# A nanobody against a Saccharomycetales Complex 1 LYR domain-containing protein

The surface this nanobody covers is largely helical. Small aliphatic side chains and aromatic rings form a nonpolar patch, bordered by lysines, arginines and a short loop. It belongs to a Complex 1 LYR protein domain-containing protein from Saccharomycetales, of which the sequence here may be a single domain.

Target sequence: MSTVVEHSAKDVLALYRSFLRNASKFGNYNFRSYFLRKTRDTFRENKNITDKEQIDKFFKQSQLDLAILKRQATISQMYHFDKTVVEKL

Starting nanobody: EVQLVESGGGLVQAGGSLRLSCAASGSISDIGAMGWYRQAPGKQRVVVASITIFGMRLYSNSVKGRFTISRDNAKNTVYLQMNSLKPEDTAVYYCWLLDLSDNDYWGQGTQVTVSS

A model of the two together, with the target as the first chain:
């Protein structure tokens, strides 16, 4: 039996801020704009859930998505750096 | 600075309804969430309902199904529609605002009294 965690607006906002922060790390304007819009759209698409279990499911899925975004942002920055490094290698 | 002005409190009989309003004013650039807390005599201030900038609504179990939070983004105003009021809903209701920098702002409080 999984334990449903009760989340506050502060918790949800902290998650949202983390998405915005990582989306903003993309150097390319089009990717940065895309991920900022995707973040806003994702959170707005889930605005009507009010059940504690559904909110917890959204939170947990969003944490997985955030981990993916963090890796994508890091790769984007490494790609700019890696192009320089690859030229050396 | 942000200022929060509450209205709509008062005395109501059990089973009745009230609508609270809270208007935010001042340097309002980065609202993350708004909502309502309440404090009964001798108890801690606890969350009642909140709404995030992206529209997610969060309710305490004690008010779910009876209270509805809504927001007018154009006016930076949040509302709490309180239906099927019970004596245990008697408290001072505080408007709350959380900005995107994690700063909390509080209203002066409005008394809600539900008589049996």
């Amino acid at each position: 039996m999984s334990t449903v965690v009760e989340h506050s607006a502060k918790d949800v906002l902290a998650l949202y801020r983390s998405f915005l922060r990582n989306a903003s790390k993309f150097g390319n304007y089009n990717f940065r704009s895309y991920f900022l819009r995707k973040t806003r759209d994702t959170f707005r698409e889930n605005k009507n859930i009010t059940d504690k279990e559904q909110i917890d499911k959204f939170f947990k899925q969003s944490q997985l998505d955030l981990a993916i975004l963090k890796r994508q942002a890091t790769i984007s920055q490494m790609y700019h750096f890696d192009k320089t490094v690859v030229e050396k290698l | 600075e942000v200022q929060l002005v509450e209205s709509g409190g008062g005395l109501v009989q059990a089973g009745g309804s009230l609508r609270l309003s809270c208007a935010a004013s001042g340097s309002i650039s980065d609202i993350g969430a708004m909502g309502w807390y309440r404090q009964a005599p001798g108890k801690q201030r606890v969350v009642v309902a909140s709404i995030t900038i992206f529209g997610m609504r969060l309710y305490s179990n004690s008010v779910k199904g009876r209270f509805t939070i809504s927001r007018d983004n154009a006016k930076n105003t949040v509302y709490l529609q309180m239906n099927s009021l019970k004596p245990e809903d008697t408290a001072v209701y505080y408007c709350w605002l959380l900005d995107l920098s994690d700063n909390d702002y509080w209203g002066q409080g409005t008394q809600v009294t539900v008589s049996s």

Residues are numbered sequentially along each chain, not by an antibody scheme. All structures and binding effects are computed rather than measured, and could be mistaken.

At the start, CDR2 covers much of the patch, with Phe54 against the target's Val12, Tyr16 and Phe43, and Met56 and Leu58 alongside. CDR3 lays Leu98 and Leu100 along the target's Lys10, Leu13 and Arg17. Each variant is built on the running best, initially this starting design, and compared with it.

## 1. Arg57Lys

The Arg57Lys variant looks, in the prediction, like neither a better nor a worse binder than the running best. Arg57, in CDR2, only grazes the target's Lys47 to Thr50 stretch and Ile55, and lysine brushes part of the same stretch. Exchanging one long cation for another probably matters little at so peripheral a site. Arginine stays.

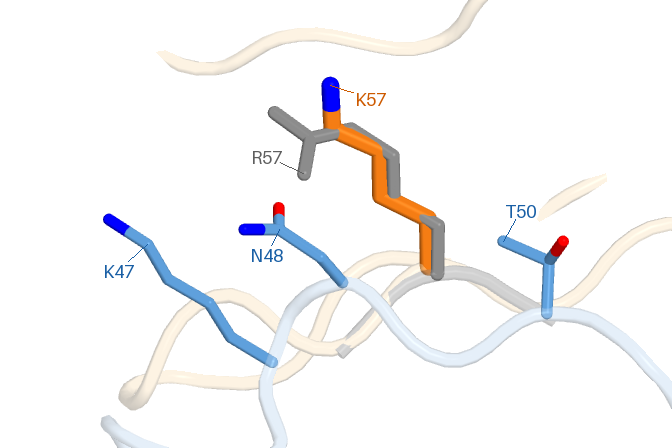
Arg57Lys beside the target's Lys47, Asn48 and Thr50, with the old side chain gray, the new one orange and target residues blue. Throughout, dashed lines are the polar contacts of just the one model drawn; the discussion ignores those that don't recur across predictions.

## 2. Ser50Ile

Following Ser50Ile, predicted binding to the target is essentially unaltered. The CDR2 serine skims the target's Ala9, whereas isoleucine rests against Leu13 and the nanobody shifts. The backbone of binder Gly32 now hydrogen-bonds to target Tyr16, Thr52 meets the same ring, and Phe54 reaches target Arg40. In exchange, Phe54 and Met56 leave the target's Val12, and Met56 also leaves Ile49. Gains and losses appear to cancel, and the change is not kept.

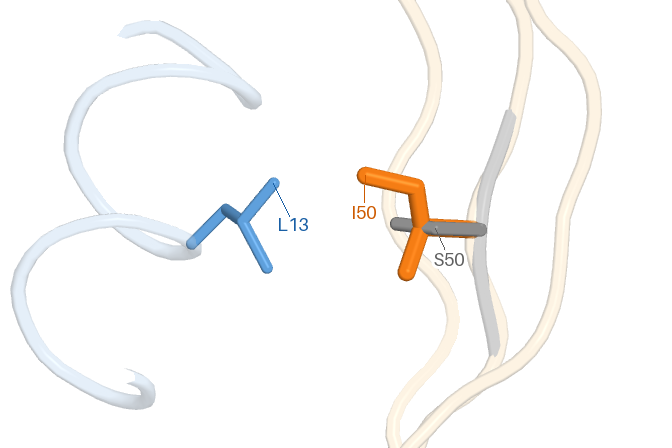
Ser50Ile with the target's Leu13, the old binder superimposed on the new pose.

## 3. Gly32Trp/Met56Glu

Judged against the running best, the Gly32Trp/Met56Glu variant's predicted hold on the target is far looser. Gly32, in CDR1, lies just within reach of target Leu13, while Met56 nestles among the target's Val12, Asn46, Ile49 and Phe58. The variant cannot be placed reliably, so its contacts are unknown. A bulky indole replacing glycine and a charge in mostly nonpolar surroundings are both plausible liabilities. Both changes are discarded.

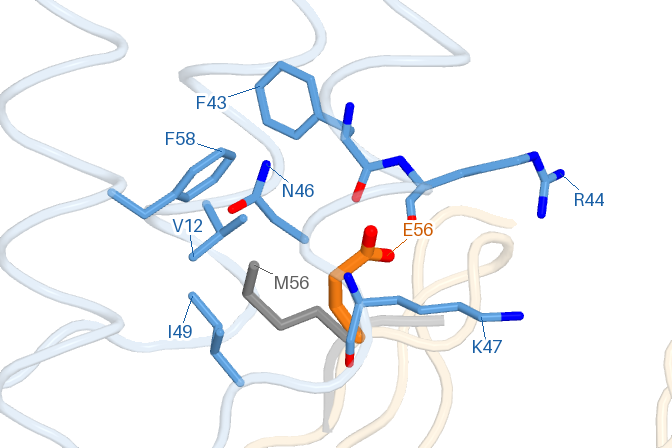
Met56Glu, with the variant laid onto the earlier pose among target residues including Val12, Asn46, Ile49 and Phe58.

## 4. Ile53Val/Gly55Arg

It would seem from the model that Ile53Val/Gly55Arg leaves affinity for the target much lower. Both CDR2 residues start with marginal contacts, Ile53 to the target's Tyr16 and Gly55 to its Lys47, and no dependable binding geometry emerges for the variant. Arginine could be repelled by that lysine, or the loop may need glycine's backbone freedom, but the pair does not separate the two changes. Neither is retained.

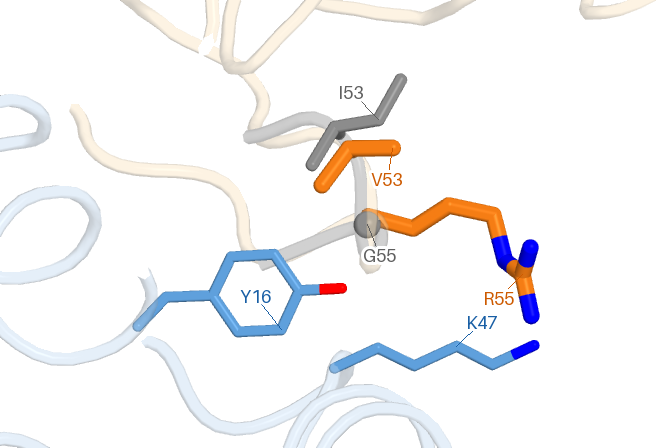
Ile53Val/Gly55Arg with the target's Tyr16 and Lys47.

## 5. Ser50Tyr/Met56Phe

The thing to know about Ser50Tyr/Met56Phe is that it is predicted to weaken the interaction greatly. The model again fails to settle on an arrangement. Tyrosine replaces a small residue near target Ala9, and a rigid ring replaces the flexible methionine that fitted between the target's Val12 and Phe58. Crowding at either site could be responsible. The starting design remains the running best.

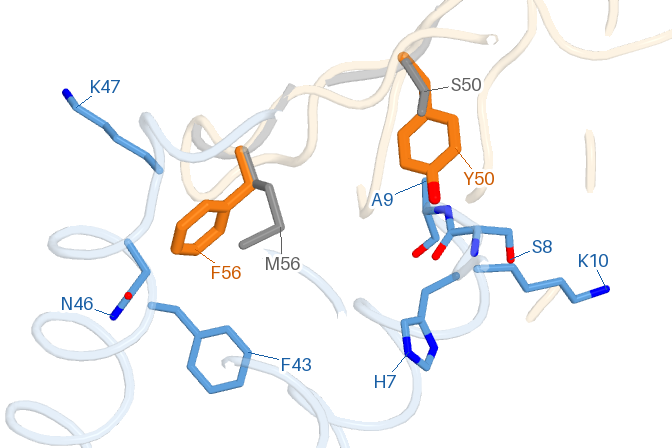
Ser50Tyr/Met56Phe, with the variant laid onto the earlier pose near target residues including Ala9, Phe43, Asn46 and Lys47.

## 6. Leu58Phe

Leu58Phe seems to enhance predicted affinity. The binder's CDR2 leucine touches the target's Ala9 and Ile55, and phenylalanine keeps both while extending to His7, Ser8 and Val12. The broader ring probably buries more of the surface where the target's helix begins. Elsewhere, binder Thr52 gains contact with Ala9 as Trp96 loses it, and Asn61 hydrogen-bonds to target Lys52. This variant becomes the running best.

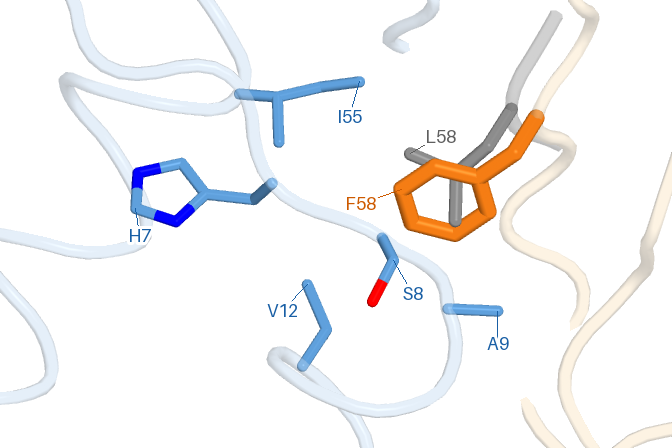
Leu58Phe with the target's His7, Ser8, Ala9, Val12 and Ile55.

## 7. Phe54Tyr

The Phe54Tyr variant is modelled as a far worse binder than the running best. Phe54 sits among the target's Val12, Tyr16, Phe43 and Arg44, and tyrosine retains all but Val12. The only chemical difference is a hydroxyl, which suggests a snug nonpolar site where an added polar group is costly to accommodate. Phenylalanine stays.

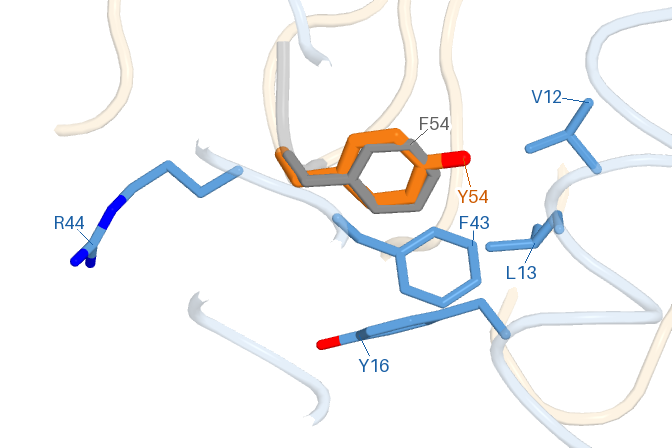
Phe54Tyr with the target's Val12, Leu13, Tyr16, Phe43 and Arg44.

## 8. Ile53Val/Asp99Trp

Following Ile53Val/Asp99Trp, predicted binding is enhanced. Ile53 has no consistent contact in the running best, and valine only brushes the target's Leu13 and Tyr16. In CDR3, tryptophan grazes target Leu13 much as aspartate did. These contacts do not explain the gain, and neither change can take the credit alone. Both are carried forward. Valine's acceptability here does suggest that Gly55Arg was the greater burden in variant 4.

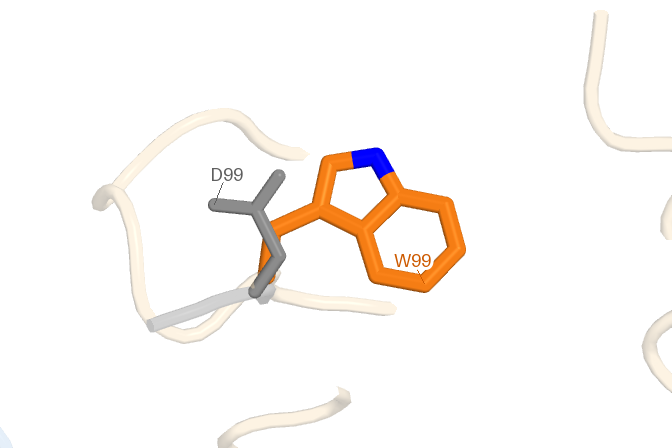
Asp99Trp, with no target residue near enough to be drawn.

## 9. Phe54Leu/Leu100Phe

Against the running best, the Phe54Leu/Leu100Phe variant's computed hold is much looser. Leucine at 54, like tyrosine, keeps the target's Tyr16, Phe43 and Arg44 but loses Val12. Phenylalanine at 100 meets the same target Leu13, Tyr16 and Arg17 as leucine, while binder Asp102 loses a salt bridge to Arg17. An underfilled site at 54 and a disturbed CDR3 could each contribute. The pair is dropped.

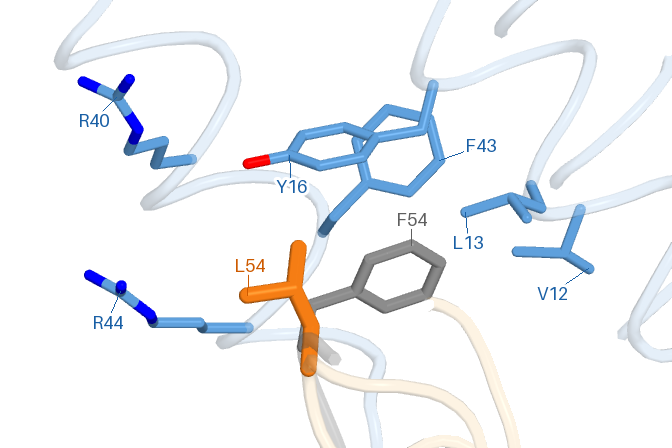
Phe54Leu among the target's Val12, Leu13, Tyr16, Arg40, Phe43 and Arg44.

## 10. Leu98Phe

It would seem that Leu98Phe leaves predicted affinity lower. Both side chains lie against the target's Lys10 and Leu13, so the ring finds no new partner. Binder Asp104 gains a salt bridge to Lys10, while Asp102 loses its packing against target Arg17. The contacts give no clear cause, though leucine may simply fit this helical face better. It is retained.

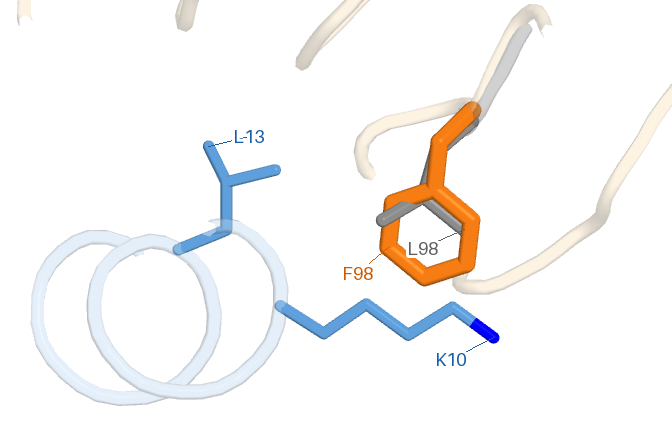
Leu98Phe with the target's Lys10 and Leu13.

## 11. Thr52Val

The thing to know about Thr52Val is that it strengthens the modelled interaction. Both residues touch the target's Ala9 and have nearly the same shape, but valine carries a methyl in place of a hydroxyl, probably a better match for a nonpolar neighbour. Binder Val53 now settles against target Tyr16, and Met56 trades the target's Val12 and Ile49 for Lys47. The variant becomes the running best.

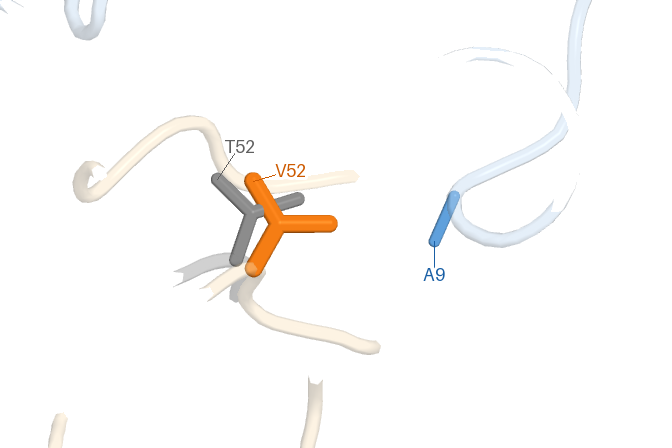
Thr52Val with the target's Ala9.

## 12. Gly32Ile

Gly32Ile seems to diminish predicted affinity sharply. Glycine only skims the target's Leu13, whereas isoleucine contacts Tyr16 and Phe43, with the nanobody bound in a different pose. Together with the tryptophan in variant 3, this suggests that the existing arrangement has little room for bulk here, however well its chemistry matches the patch. Glycine stays.

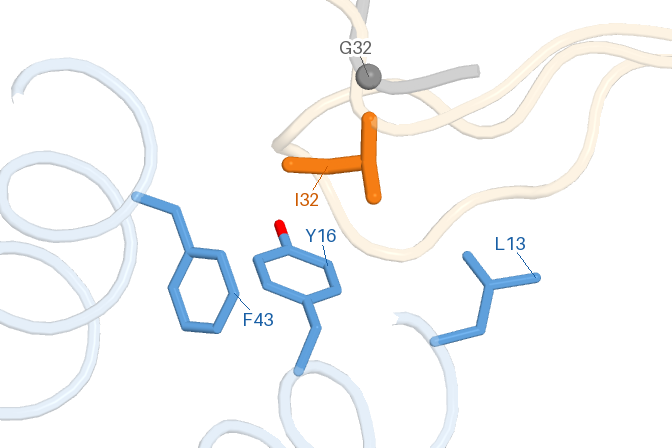
Gly32Ile with the target's Leu13, Tyr16 and Phe43, the old binder superimposed on the new pose.

## 13. Ser50Ile

On this background, the Ser50Ile variant is predicted to be a worse binder than the running best. Serine's light touch on target Ala9 gives way to an equally light touch on Leu13, and the pose changes. The same substitution was neutral in variant 2, so its effect apparently depends on the rest of the binder, which now includes Val52 and Phe58. It is not adopted.

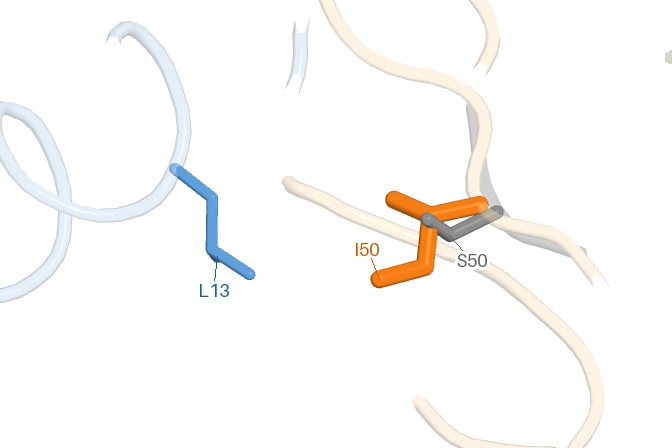
Ser50Ile near the target's Leu13, the old binder superimposed on the new pose.

## 14. Met56Ile/Phe58Leu

Following Met56Ile/Phe58Leu, computed binding is reduced. Met56 lies against the target's Asn46, Lys47 and Phe58, while isoleucine instead meets Phe43 and forms a backbone-to-backbone hydrogen bond with Lys47. Leucine at binder position 58 keeps the target's Ser8, Ala9 and Ile55 but loses Val12. Binder Phe54 also leaves Val12, and new contacts from Val52, Val53 and Phe54 evidently do not compensate. Undoing the gain of variant 6 is a likely contributor, although isoleucine's share is unknown. Both changes are set aside.

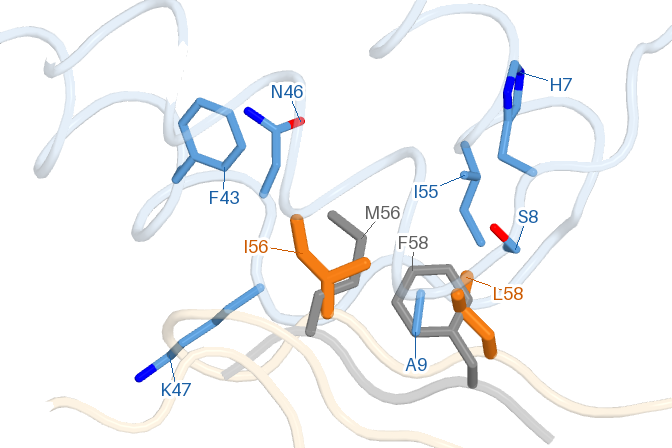
Met56Ile/Phe58Leu with target residues including Ser8, Ala9, Phe43, Lys47 and Ile55.

## 15. Phe54Glu/Asp104Tyr

Judged against the running best, the Phe54Glu/Asp104Tyr variant's predicted hold is far looser. Glutamate hydrogen-bonds to the target's Tyr16, forms a salt bridge with Arg44 and still touches Phe43, but gives up Val12. In CDR3, Asp104 had grazed target Lys10, and tyrosine finds no lasting partner. Among other rearrangements, binder Lys64 loses its hydrogen bond to the backbone of target Thr50. Although the changes are not separated, the result fits the other substitutions at 54: new polar bonds probably cannot repay the loss of a well-fitted nonpolar ring. Neither is kept.

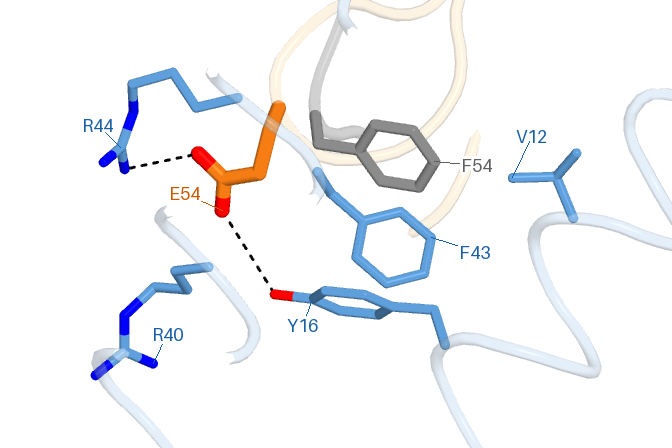
Phe54Glu with the target's Val12, Tyr16, Arg40, Phe43 and Arg44.

## 16. Ser50Ile/Ser101Trp

It would seem that Ser50Ile/Ser101Trp leaves predicted affinity higher. Isoleucine this time rests against the target's Ala9, which serine only skimmed. Ser101, in CDR3, had no regular contact, whereas tryptophan lies against the target's Arg17 and Leu20, a suitable setting for an indole that can pair with both a cation and a hydrocarbon. Binder Leu100 also gains contact with Arg17, while Asp102 loses its salt bridge there and Lys64 its bond to target Thr50.

Since Ser50Ile alone never helped, tryptophan is a plausible source of the gain. It is not tested alone, however, and the two may cooperate. Both are carried forward.

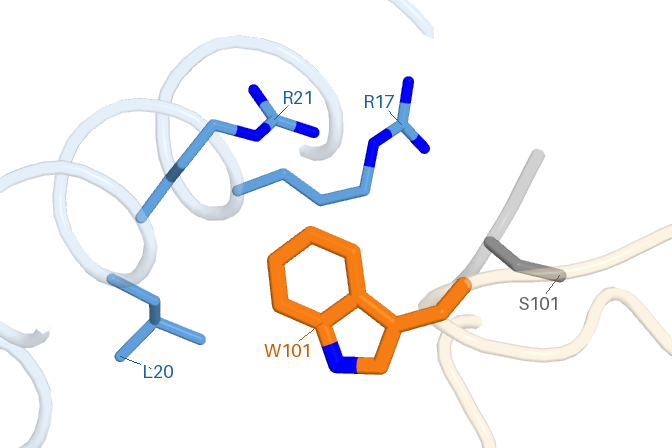
Ser101Trp with the target's Arg17, Leu20 and Arg21.

## The resulting design

The best design overall is variant 16, which carries Ser50Ile/Thr52Val/Ile53Val/Leu58Phe/Asp99Trp/Ser101Trp. It is predicted to bind far better than the starting nanobody, and its interface is modelled with confidence.

Final nanobody: EVQLVESGGGLVQAGGSLRLSCAASGSISDIGAMGWYRQAPGKQRVVVAIIVVFGMRFYSNSVKGRFTISRDNAKNTVYLQMNSLKPEDTAVYYCWLLWLWDNDYWGQGTQVTVSS

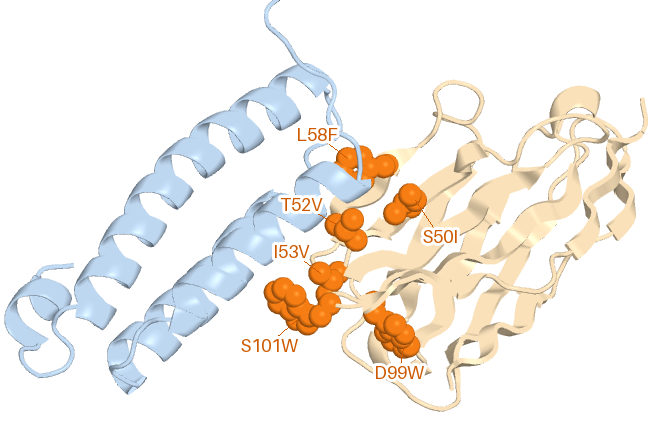
The whole final complex, with the target pale blue, the binder pale orange and side chains that differ from the start as orange spheres.

## What this target wants from a binder

The predictions favor a closely fitted, mostly nonpolar CDR2. Phe54 occupies the site formed by the target's Val12, Tyr16, Phe43 and Arg44, and every variant replacing it fares much worse. Binder position 58 prefers an aromatic ring over the target's Ser8, Ala9 and Val12, and position 52 prefers valine to threonine against Ala9. Val53 meets target Tyr16, and flexible Met56 spans the target's Lys47 and Phe58, though its replacements are tested only in pairs. Ile50 beside target Ala9 is supported only in company with Trp101.

In CDR3, the favored design follows the target's helix with hydrophobic side chains: Trp96 at Lys10, Leu98 at Leu13, Leu100 at Tyr16 and Arg17, and Trp101 at Arg17 and Leu20. Trp99 comes with a predicted gain but has no clear interface role.

The predictions argue against bulk at binder position 32, a polar or smaller residue at 54 and phenylalanine at 98, and less certainly against replacing Gly55 or Met56. Despite the target's basic rim, a new salt bridge is no guarantee of improvement. The models favor extending nonpolar coverage while preserving the existing pose.